# Designing a minibinder against a bacterial glutathione S-transferase

A phenylalanine on one helix marks this site on a glutathione S-transferase from Gammaproteobacteria. Around it lie helical glutamates, a loop rich in acidic residues and another loop carrying a leucine and a second phenylalanine. All structures and binding effects described here come from computation, not experiment.

Target sequence: MTELTLVIGNQNYSSWSLRPWLFLAHHAIPFKTKKVSLFTDSMERDLAVHFSDNKVPILIDEDLEVWDSLAILEYLVERFPETRGWPEERSARAVARSVCAEMHSGFFGMRGELPMNCRRRFPGFEPGPEAQRDIDRVLGLWRFCRERYGASGPWLFGEFSAADCMYAPVVMRLLSYEIPLDTVSTVYARTLFESPAMQQWVKAGAGEAEVIDEDEADWPSVPF

Starting binder sequence: MKTQAEWREDILEVKLPAAKVRLAKAEVVARSGTEAGRKELEKAERYLRQVKKMLVRNKRSPII

Predicted structure:
């Protein structure tokens, strides 16, 4: 019996929806998915009953609605403490929250130039200087976290956490646009991309027929 | 670190005008018929389309 519903957008494009979805799927927490078609009249009608300002994702837990992808992750960690959804050690946990907050509120060059796409790859894509600065920062953060806090396992802070959920859309972007990665970042990106829950999302997103032209990079592309 | 509003302003005031200037120059050069001129025209047209899409995506923050 499912008690949770996650309202998401198109899986090929919706980076914010992927974040809490990945947490639920990775931990095998039962939930229902309600999918809306982004930027359509039906999206406006479907979301009119929610206090999310026409945004996805939305988590529904009985009578409670939680919106904003980072707020949903924090709620899920508290609701399901057995997931150990933040690092247990205080300093690791503080850094995990810091890199999540930075992802939540920044990297607009990378986000704007490299829209998430599960079905296409963009060989030879050339990021502009602002996107490249953001990419370099992300890779630096990944190396720092992996080197300082990663000894217990292959995830960003060793064990799977909300930080991996926050950066999962970035892994998808960097792989789709074939961005050169250092060795540490390559191993991390492959860990996340090849995980069963992430593959489930990628396959579903790649299979979606709906195309949002404004979120397709204007660059020669091939199937992922 | 730029905010979403600062990114929108940069697109409108810096990137879009530069893309239009680049395209105008590329159109003149392409009239000569060289392969280099044709490749630059294609790149300038692509970049202008990319900049216009970046503006739309900035407005549609739920996907970004």

The 64-residue binder lays its first helix near the target's Phe108 and Glu130, its second along the acidic loop from Asp213 to Asp218, and its tail against Leu38 and Phe39. Each design is built on, and compared with, the template: the best design so far. Substituted residues always belong to the binder, and the partners they touch belong to the target.

## 1. Arg57→Trp

Q: Arg57, in the second helix, hydrogen-bonds to the backbone of the target's Gly112 and Glu214 and rests against Pro115 and Asp215. What does tryptophan do here?

A: Predicted binding is reduced, and the model cannot place the binder reliably. A rigid, neutral ring probably cannot reproduce arginine's reach and hydrogen bonding in these acidic surroundings.

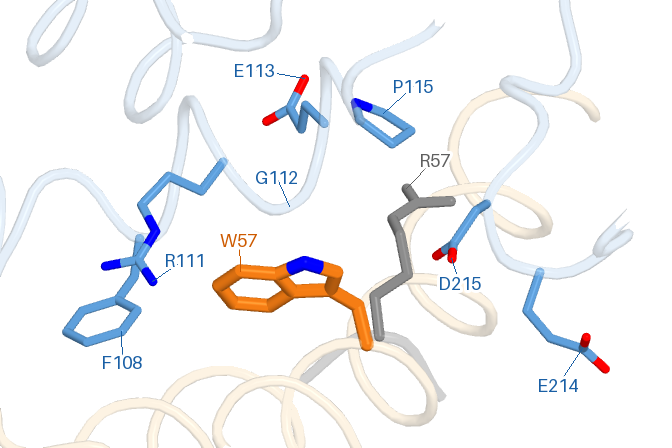
Arg57→Trp near Gly112, Pro115, Glu214 and Asp215, with the old side chain gray, the new one orange and target residues blue. Each close-up shows one of several predicted models, with close polar atoms joined by dashes; the discussion ignores those that don't recur across predictions.

## 2. Arg60→Leu/Ile63→Trp

Q: Arg60 lies against the target's Phe39 and forms a salt bridge with Glu214, while Ile63, in the tail, touches Leu38 and Phe39. How do leucine and tryptophan fare?

A: The design is predicted to bind worse, with no dependable pose. The lost charge or the added bulk could be responsible.

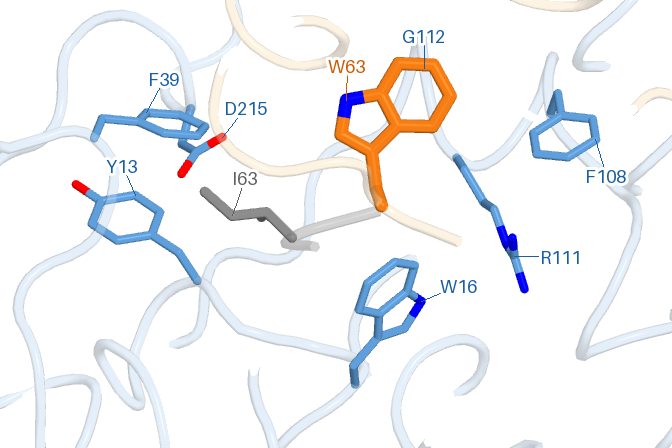
Ile63→Trp with the target's Tyr13, Trp16, Phe39 and Phe108.

## 3. Ile63→Leu

Q: What if Ile63, against the target's Leu38 and Phe39, becomes leucine?

A: Predicted binding is essentially unchanged, and the template stays. Leu63 keeps Phe39 and trades Leu38 for Lys55, suggesting that a similarly sized hydrophobic side chain serves about equally well.

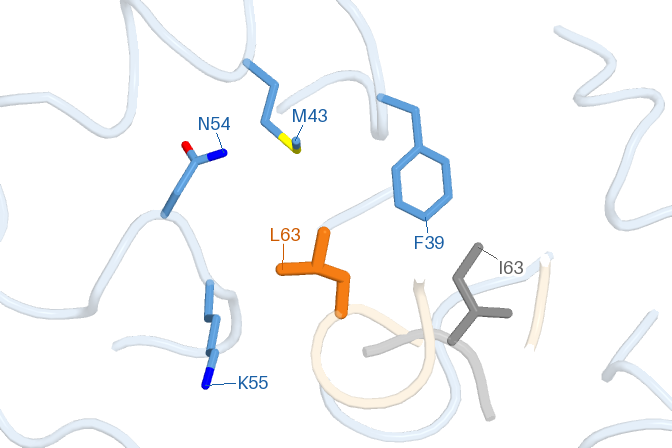
Ile63→Leu near the target's Phe39 and Lys55, with the old binder laid onto the new pose.

## 4. Trp7→Tyr

Q: Trp7, in the first helix, sits against the target's Phe108, Gly109 and Glu130. What happens with tyrosine?

A: Computed binding goes up sharply, and this becomes the template. Tyr7 touches the same residues, and the binder's Arg60 now also packs against Glu214. The smaller ring may seat better, though the contacts do little to explain so large a gain.

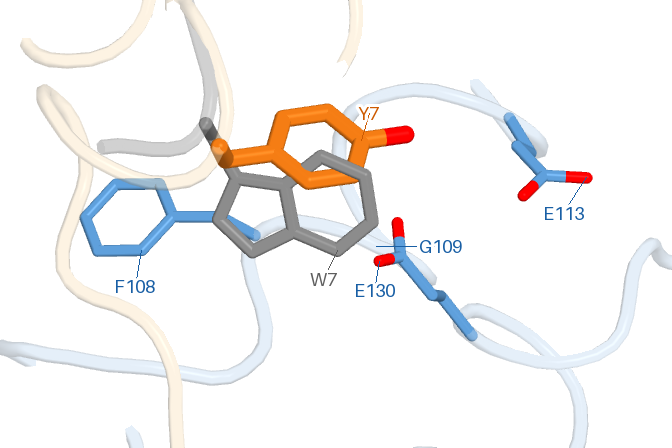
Trp7→Tyr with the target's Phe108, Gly109, Glu113 and Glu130.

## 5. Lys15→Tyr

Q: Lys15, in the first helix, forms a salt bridge with the target's Glu130. How does tyrosine compare?

A: Predicted binding is greatly reduced, and the binder's position becomes uncertain. Losing the positive charge beside the glutamate is a likely cause, perhaps compounded by the ring's bulk.

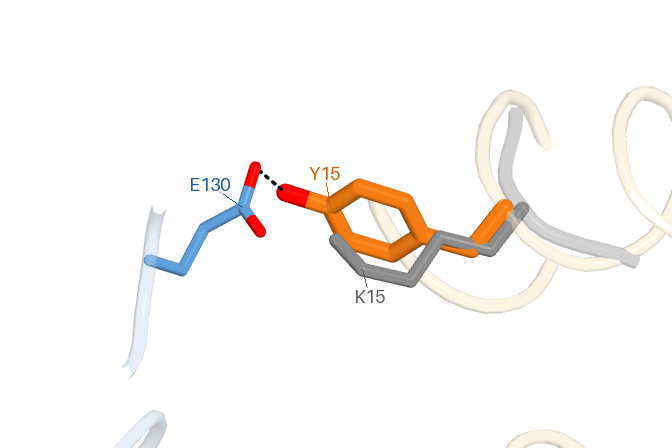
Lys15→Tyr beside the target's Glu130.

## 6. Gln4→Asn/Arg57→Ser/Ile64→Pro

Q: Gln4 touches the target's Phe108, and Arg57 bonds to Gly112 and Glu214. The terminal Ile64 contacts Tyr13, Leu38 and Phe39, and its backbone bonds to Ser15. What follows from replacing all three?

A: Computed binding drops steeply, leaving no trustworthy pose. Asparagine and serine shorten the binder's reach, and proline restricts the tail's backbone, but their effects cannot be separated.

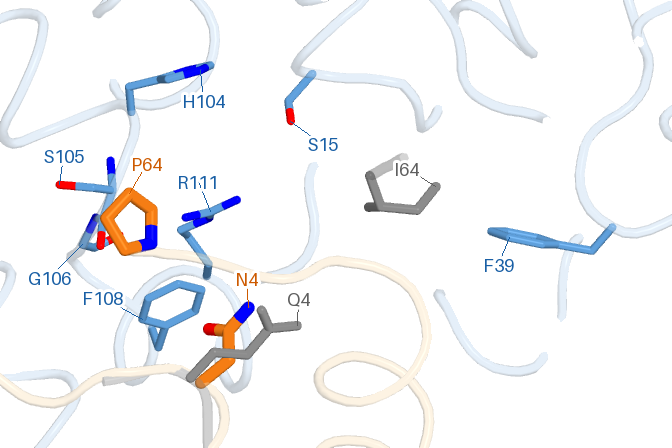
Ile64→Pro and Gln4→Asn near the target's Ser15, Phe39 and Phe108, with the variant laid onto the earlier pose.

## 7. Asp10→Glu/Gln50→Phe/Ile63→Val

Q: Asp10 sits near the target's like-charged Glu130, Gln50 hydrogen-bonds to the backbone of Asp218, and Ile63 touches Phe39 and Lys55. How does this combination fare?

A: It is predicted to bind far worse, and its placement is unresolved. Glutamate keeps the negative charge, phenylalanine cannot make the hydrogen bond, and valine offers less surface. Any of these could contribute.

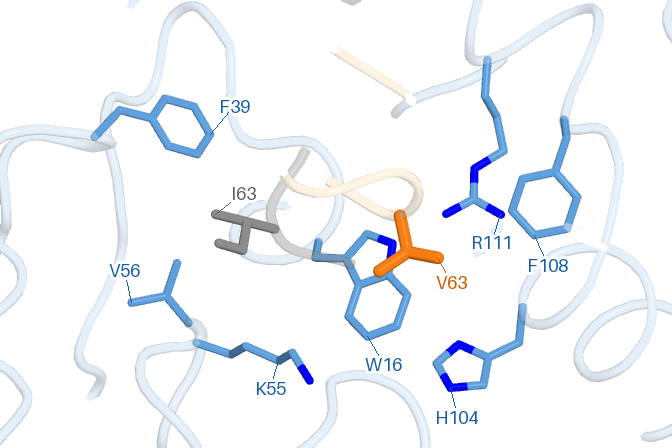
Ile63→Val near the target's Trp16, Phe39 and Lys55, with the variant laid onto the earlier pose.

## 8. Val14→Arg/Pro62→Asp

Q: Val14, in the first helix, has no consistent partner, and Pro62, in the tail, rests on the target's Lys55. What do charges do at these positions?

A: Predicted binding is improved, and both substitutions enter the template. Arg14 forms a salt bridge with Glu130, Asp62 forms one with Lys55, and the binder's Arg57 gains a hydrogen bond to the backbone of Glu216. Complementary charge plausibly helps, though neither substitution is tested alone.

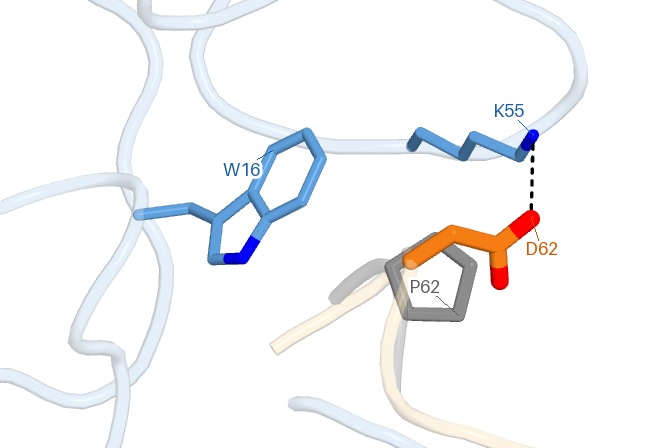
Pro62→Asp with the target's Trp16 and Lys55.

## 9. Glu9→Gln/Asp10→Val/Ser61→Ala

Q: Glu9 has no regular partner, and Asp10 lies near the target's Glu130. Ser61, ending the second helix, touches Phe108 and bonds through its backbone to Arg111. What do these substitutions bring?

A: Computed binding goes up, and all three are carried forward. Gln9 stays out of contact, Val10 packs against Glu130, and Ala61 keeps serine's contacts. The binder's Tyr7 gains a hydrogen bond and Lys15 a salt bridge, both with Glu113, while Arg57 gains contact with Asp215 and loses its bond to Glu216. Relief of charge repulsion is a reasonable explanation, but the credit belongs to the set.

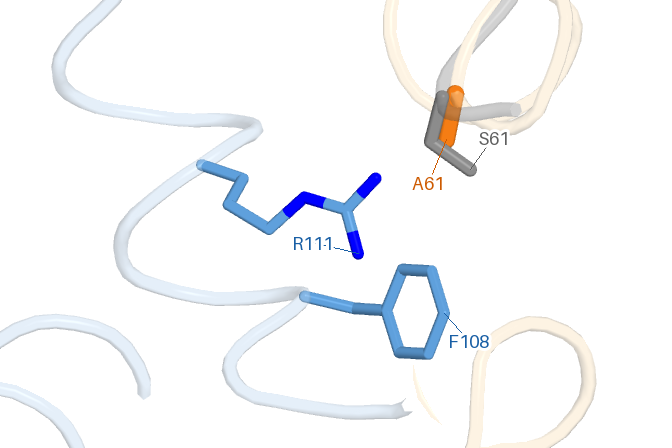
Ser61→Ala beside the target's Phe108 and Arg111.

## 10. Arg57→Gln

Q: Arg57 bonds to the backbone of the target's Gly112 and Glu214 and touches Pro115 and Asp215. What does glutamine do instead?

A: Predicted binding is reduced. Gln57 bonds to Glu214's backbone and to Asp215, but no longer to Gly112. Nearby, the binder's Gln50 loses its bond to Asp218 and Lys53 its packing on Asp213, though Arg46 and Arg49 gain some packing. Polarity alone apparently cannot replace arginine's length and charge.

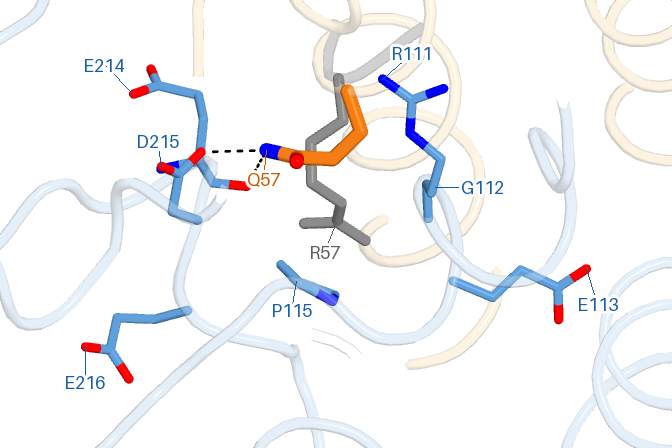
Arg57→Gln among the target's Gly112, Pro115, Glu214 and Asp215.

## 11. Val10→Thr

Q: Val10 packs against the target's Glu130. What changes with threonine?

A: Computed binding stays about level, so valine remains. Thr10 makes the same contact, and the binder's Lys2 gains a salt bridge with Glu130. The two small, branched, neutral side chains seem interchangeable here.

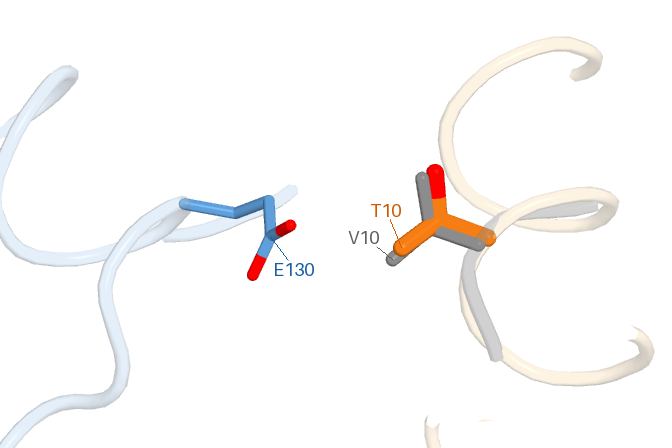
Val10→Thr beside the target's Glu130.

## 12. Ile64→Thr

Q: Ile64 lies against the target's Leu38 and Phe39. How does threonine fare at the binder's tip?

A: Predicted binding is about the same, and the template is kept. Thr64 retains both contacts, and its backbone bonds to Ser14 and Trp16. These bonds may offset a smaller hydrophobic surface.

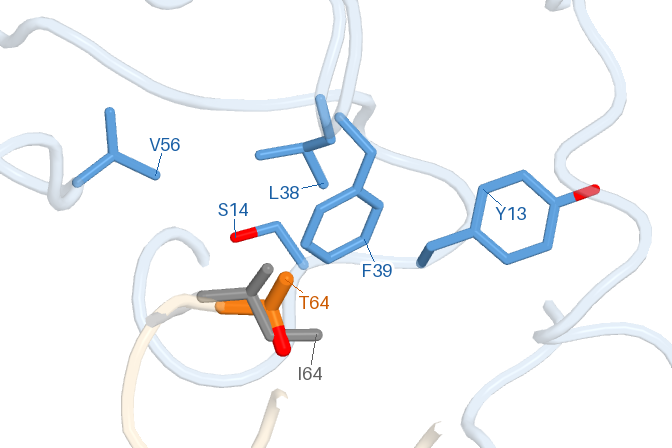
Ile64→Thr near the target's Ser14, Leu38 and Phe39.

## 13. Lys15→Val/Val56→Ile/Ile64→Val

Q: Lys15 forms salt bridges with the target's Glu113 and Glu130, Val56 touches Glu214, and Ile64 meets Leu38 and Phe39. What is the combined effect?

A: The design is predicted to bind worse. Val15 has no lasting contact, and the binder's Tyr7 loses its bond to Glu113, though Lys2 pairs with Glu130. Ile56 still touches Glu214, while Val64 keeps Phe39 and makes backbone bonds to Ser15 and Trp16. Losing Lys15 is the likeliest cause, in line with design 5.

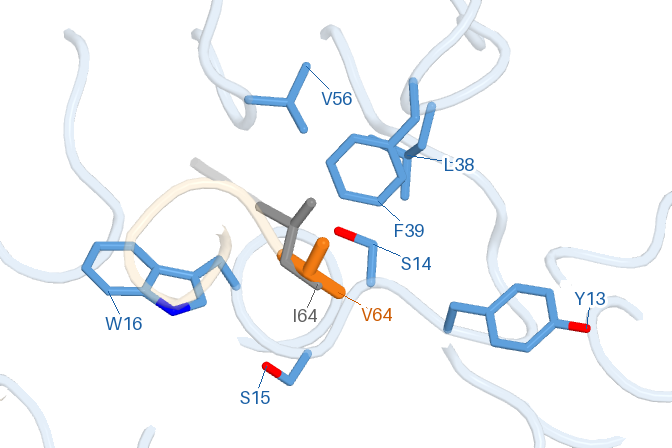
Ile64→Val near the target's Ser15, Trp16, Leu38 and Phe39.

## 14. Val10→Ala/Arg57→Met

Q: Val10 touches the target's Glu130, and Arg57 bonds to Gly112 and Glu214. What happens with alanine and methionine?

A: Computed binding falls a long way, and no convincing pose emerges. Methionine is long and flexible but lacks arginine's charge and hydrogen-bond donors. That probably matters, although alanine's smaller surface may also count.

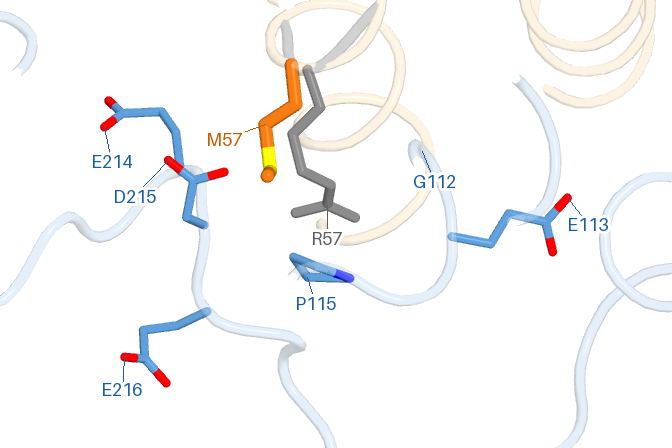
Arg57→Met near the target's Gly112, Glu214 and Asp215, with the variant laid onto the earlier pose.

## 15. Met1→Arg/Arg46→Lys/Arg49→Met

Q: Met1 has no stable partner. In the second helix, Arg46 touches the target's Asp218 and Arg49 forms a salt bridge with it. How does this rearrangement of charges fare?

A: Predicted binding goes down. Arg1 finds no steady partner, and Lys46 and Met49 both pack against Asp218. The loss of Arg49's salt bridge is a plausible cause, though it is not isolated.

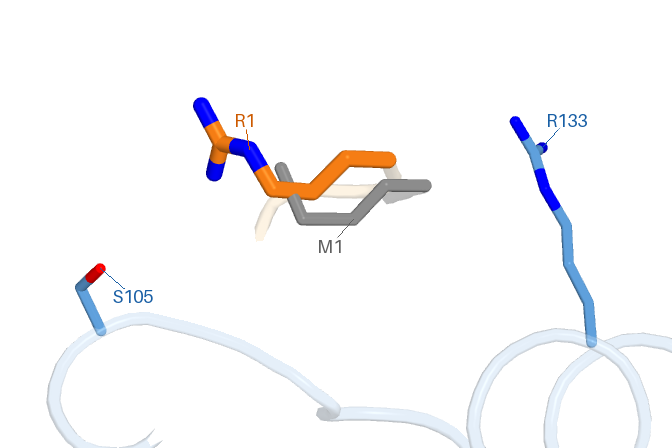
Met1→Arg with the target's Ser105 and Arg133.

## 16. Val10→Arg/Arg46→Pro/Arg57→Glu

Q: Val10 touches the target's Glu130, Arg46 touches Asp218, and Arg57 bonds to Gly112 and Glu214. What do these substitutions do together?

A: Predicted binding is much reduced, with no reliable placement. Glu57 would bring negative charge to an acidic loop, and Pro46 could distort the helix. Arg10's own effect cannot be told apart.

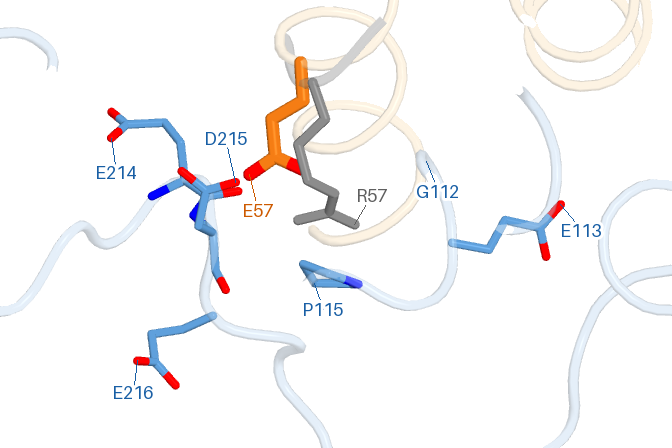
Arg57→Glu near the target's Glu113, Glu214 and Asp215, with the variant laid onto the earlier pose.

## 17. Lys2→Leu

Q: Lys2, just before the first helix, touches the target's Glu130 and sits near the like-charged Arg133. What does leucine change?

A: Computed binding hardly moves, and lysine stays. Leu2 only grazes Phe108 and Glu130. Lost contact and relieved repulsion may cancel, or this position may simply matter little.

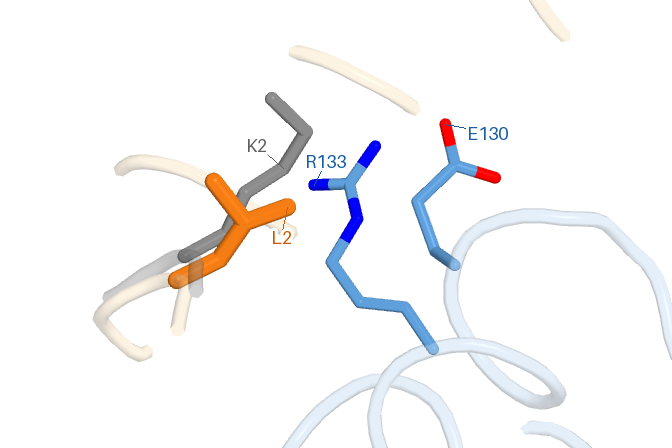
Lys2→Leu near the target's Glu130 and Arg133.

## 18. Lys15→Tyr/Gln50→Tyr/Arg57→Phe

Q: Lys15 pairs with the target's Glu113 and Glu130, Gln50 bonds to Asp218's backbone, and Arg57 bonds to Gly112 and Glu214. How do aromatic rings fare in their place?

A: The design is predicted to bind far worse, and its pose is uncertain. Tyr15 alone has a large cost in design 5, and the other rings probably disrupt hydrogen bonds as well.

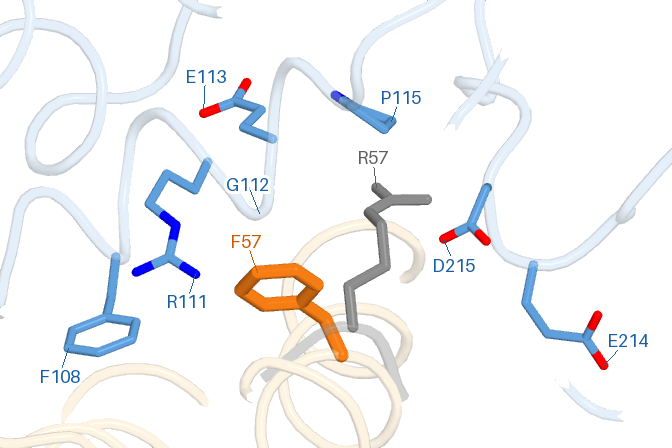
Arg57→Phe among the target's Gly112, Pro115, Glu214 and Asp215.

## What this target wants

Design 9 is the best overall. It has a confidently modelled interface and is predicted to bind far better than the start, through Trp7→Tyr/Glu9→Gln/Asp10→Val/Val14→Arg/Ser61→Ala/Pro62→Asp. The salt bridges that Arg14 and Asp62 make in design 8 are not among its steady contacts.

Final binder sequence: MKTQAEYRQVILERKLPAAKVRLAKAEVVARSGTEAGRKELEKAERYLRQVKKMLVRNKRADII

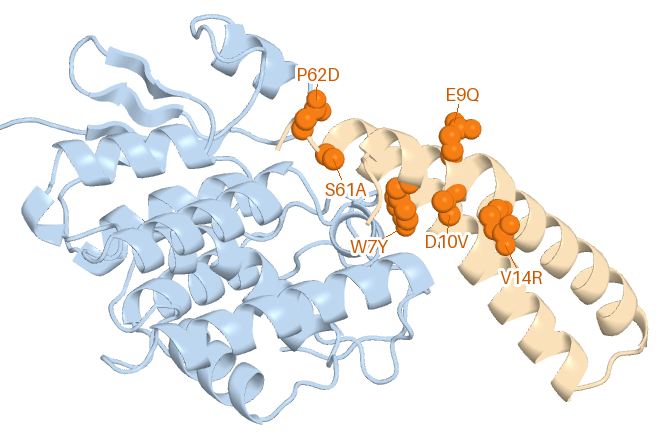
The final complex, with the target pale blue, the binder pale orange and side chains that differ from the start as orange spheres.

On the binder's first helix, the predictions favor tyrosine over tryptophan at position 7, against the target's Phe108 and Gly109. They also favor Lys15 for Glu113 and Glu130, and appear to prefer a small neutral residue at position 10.

On the second helix, they favor Arg57, whose length, charge and hydrogen bonds suit the target's Gly112 and acidic loop. Every design that replaces it is predicted to bind worse. The binder's Arg49, Lys53 and Arg60 supply further salt bridges and Gln50 a hydrogen bond, though none is tested alone. Beside the target's Phe39, the tail accepts isoleucine or leucine at position 63 and isoleucine or threonine at 64.

The predictions argue against aromatic rings at positions 15 and 57 and, less directly, against removing positive charges or placing negative ones opposite the target's acidic residues.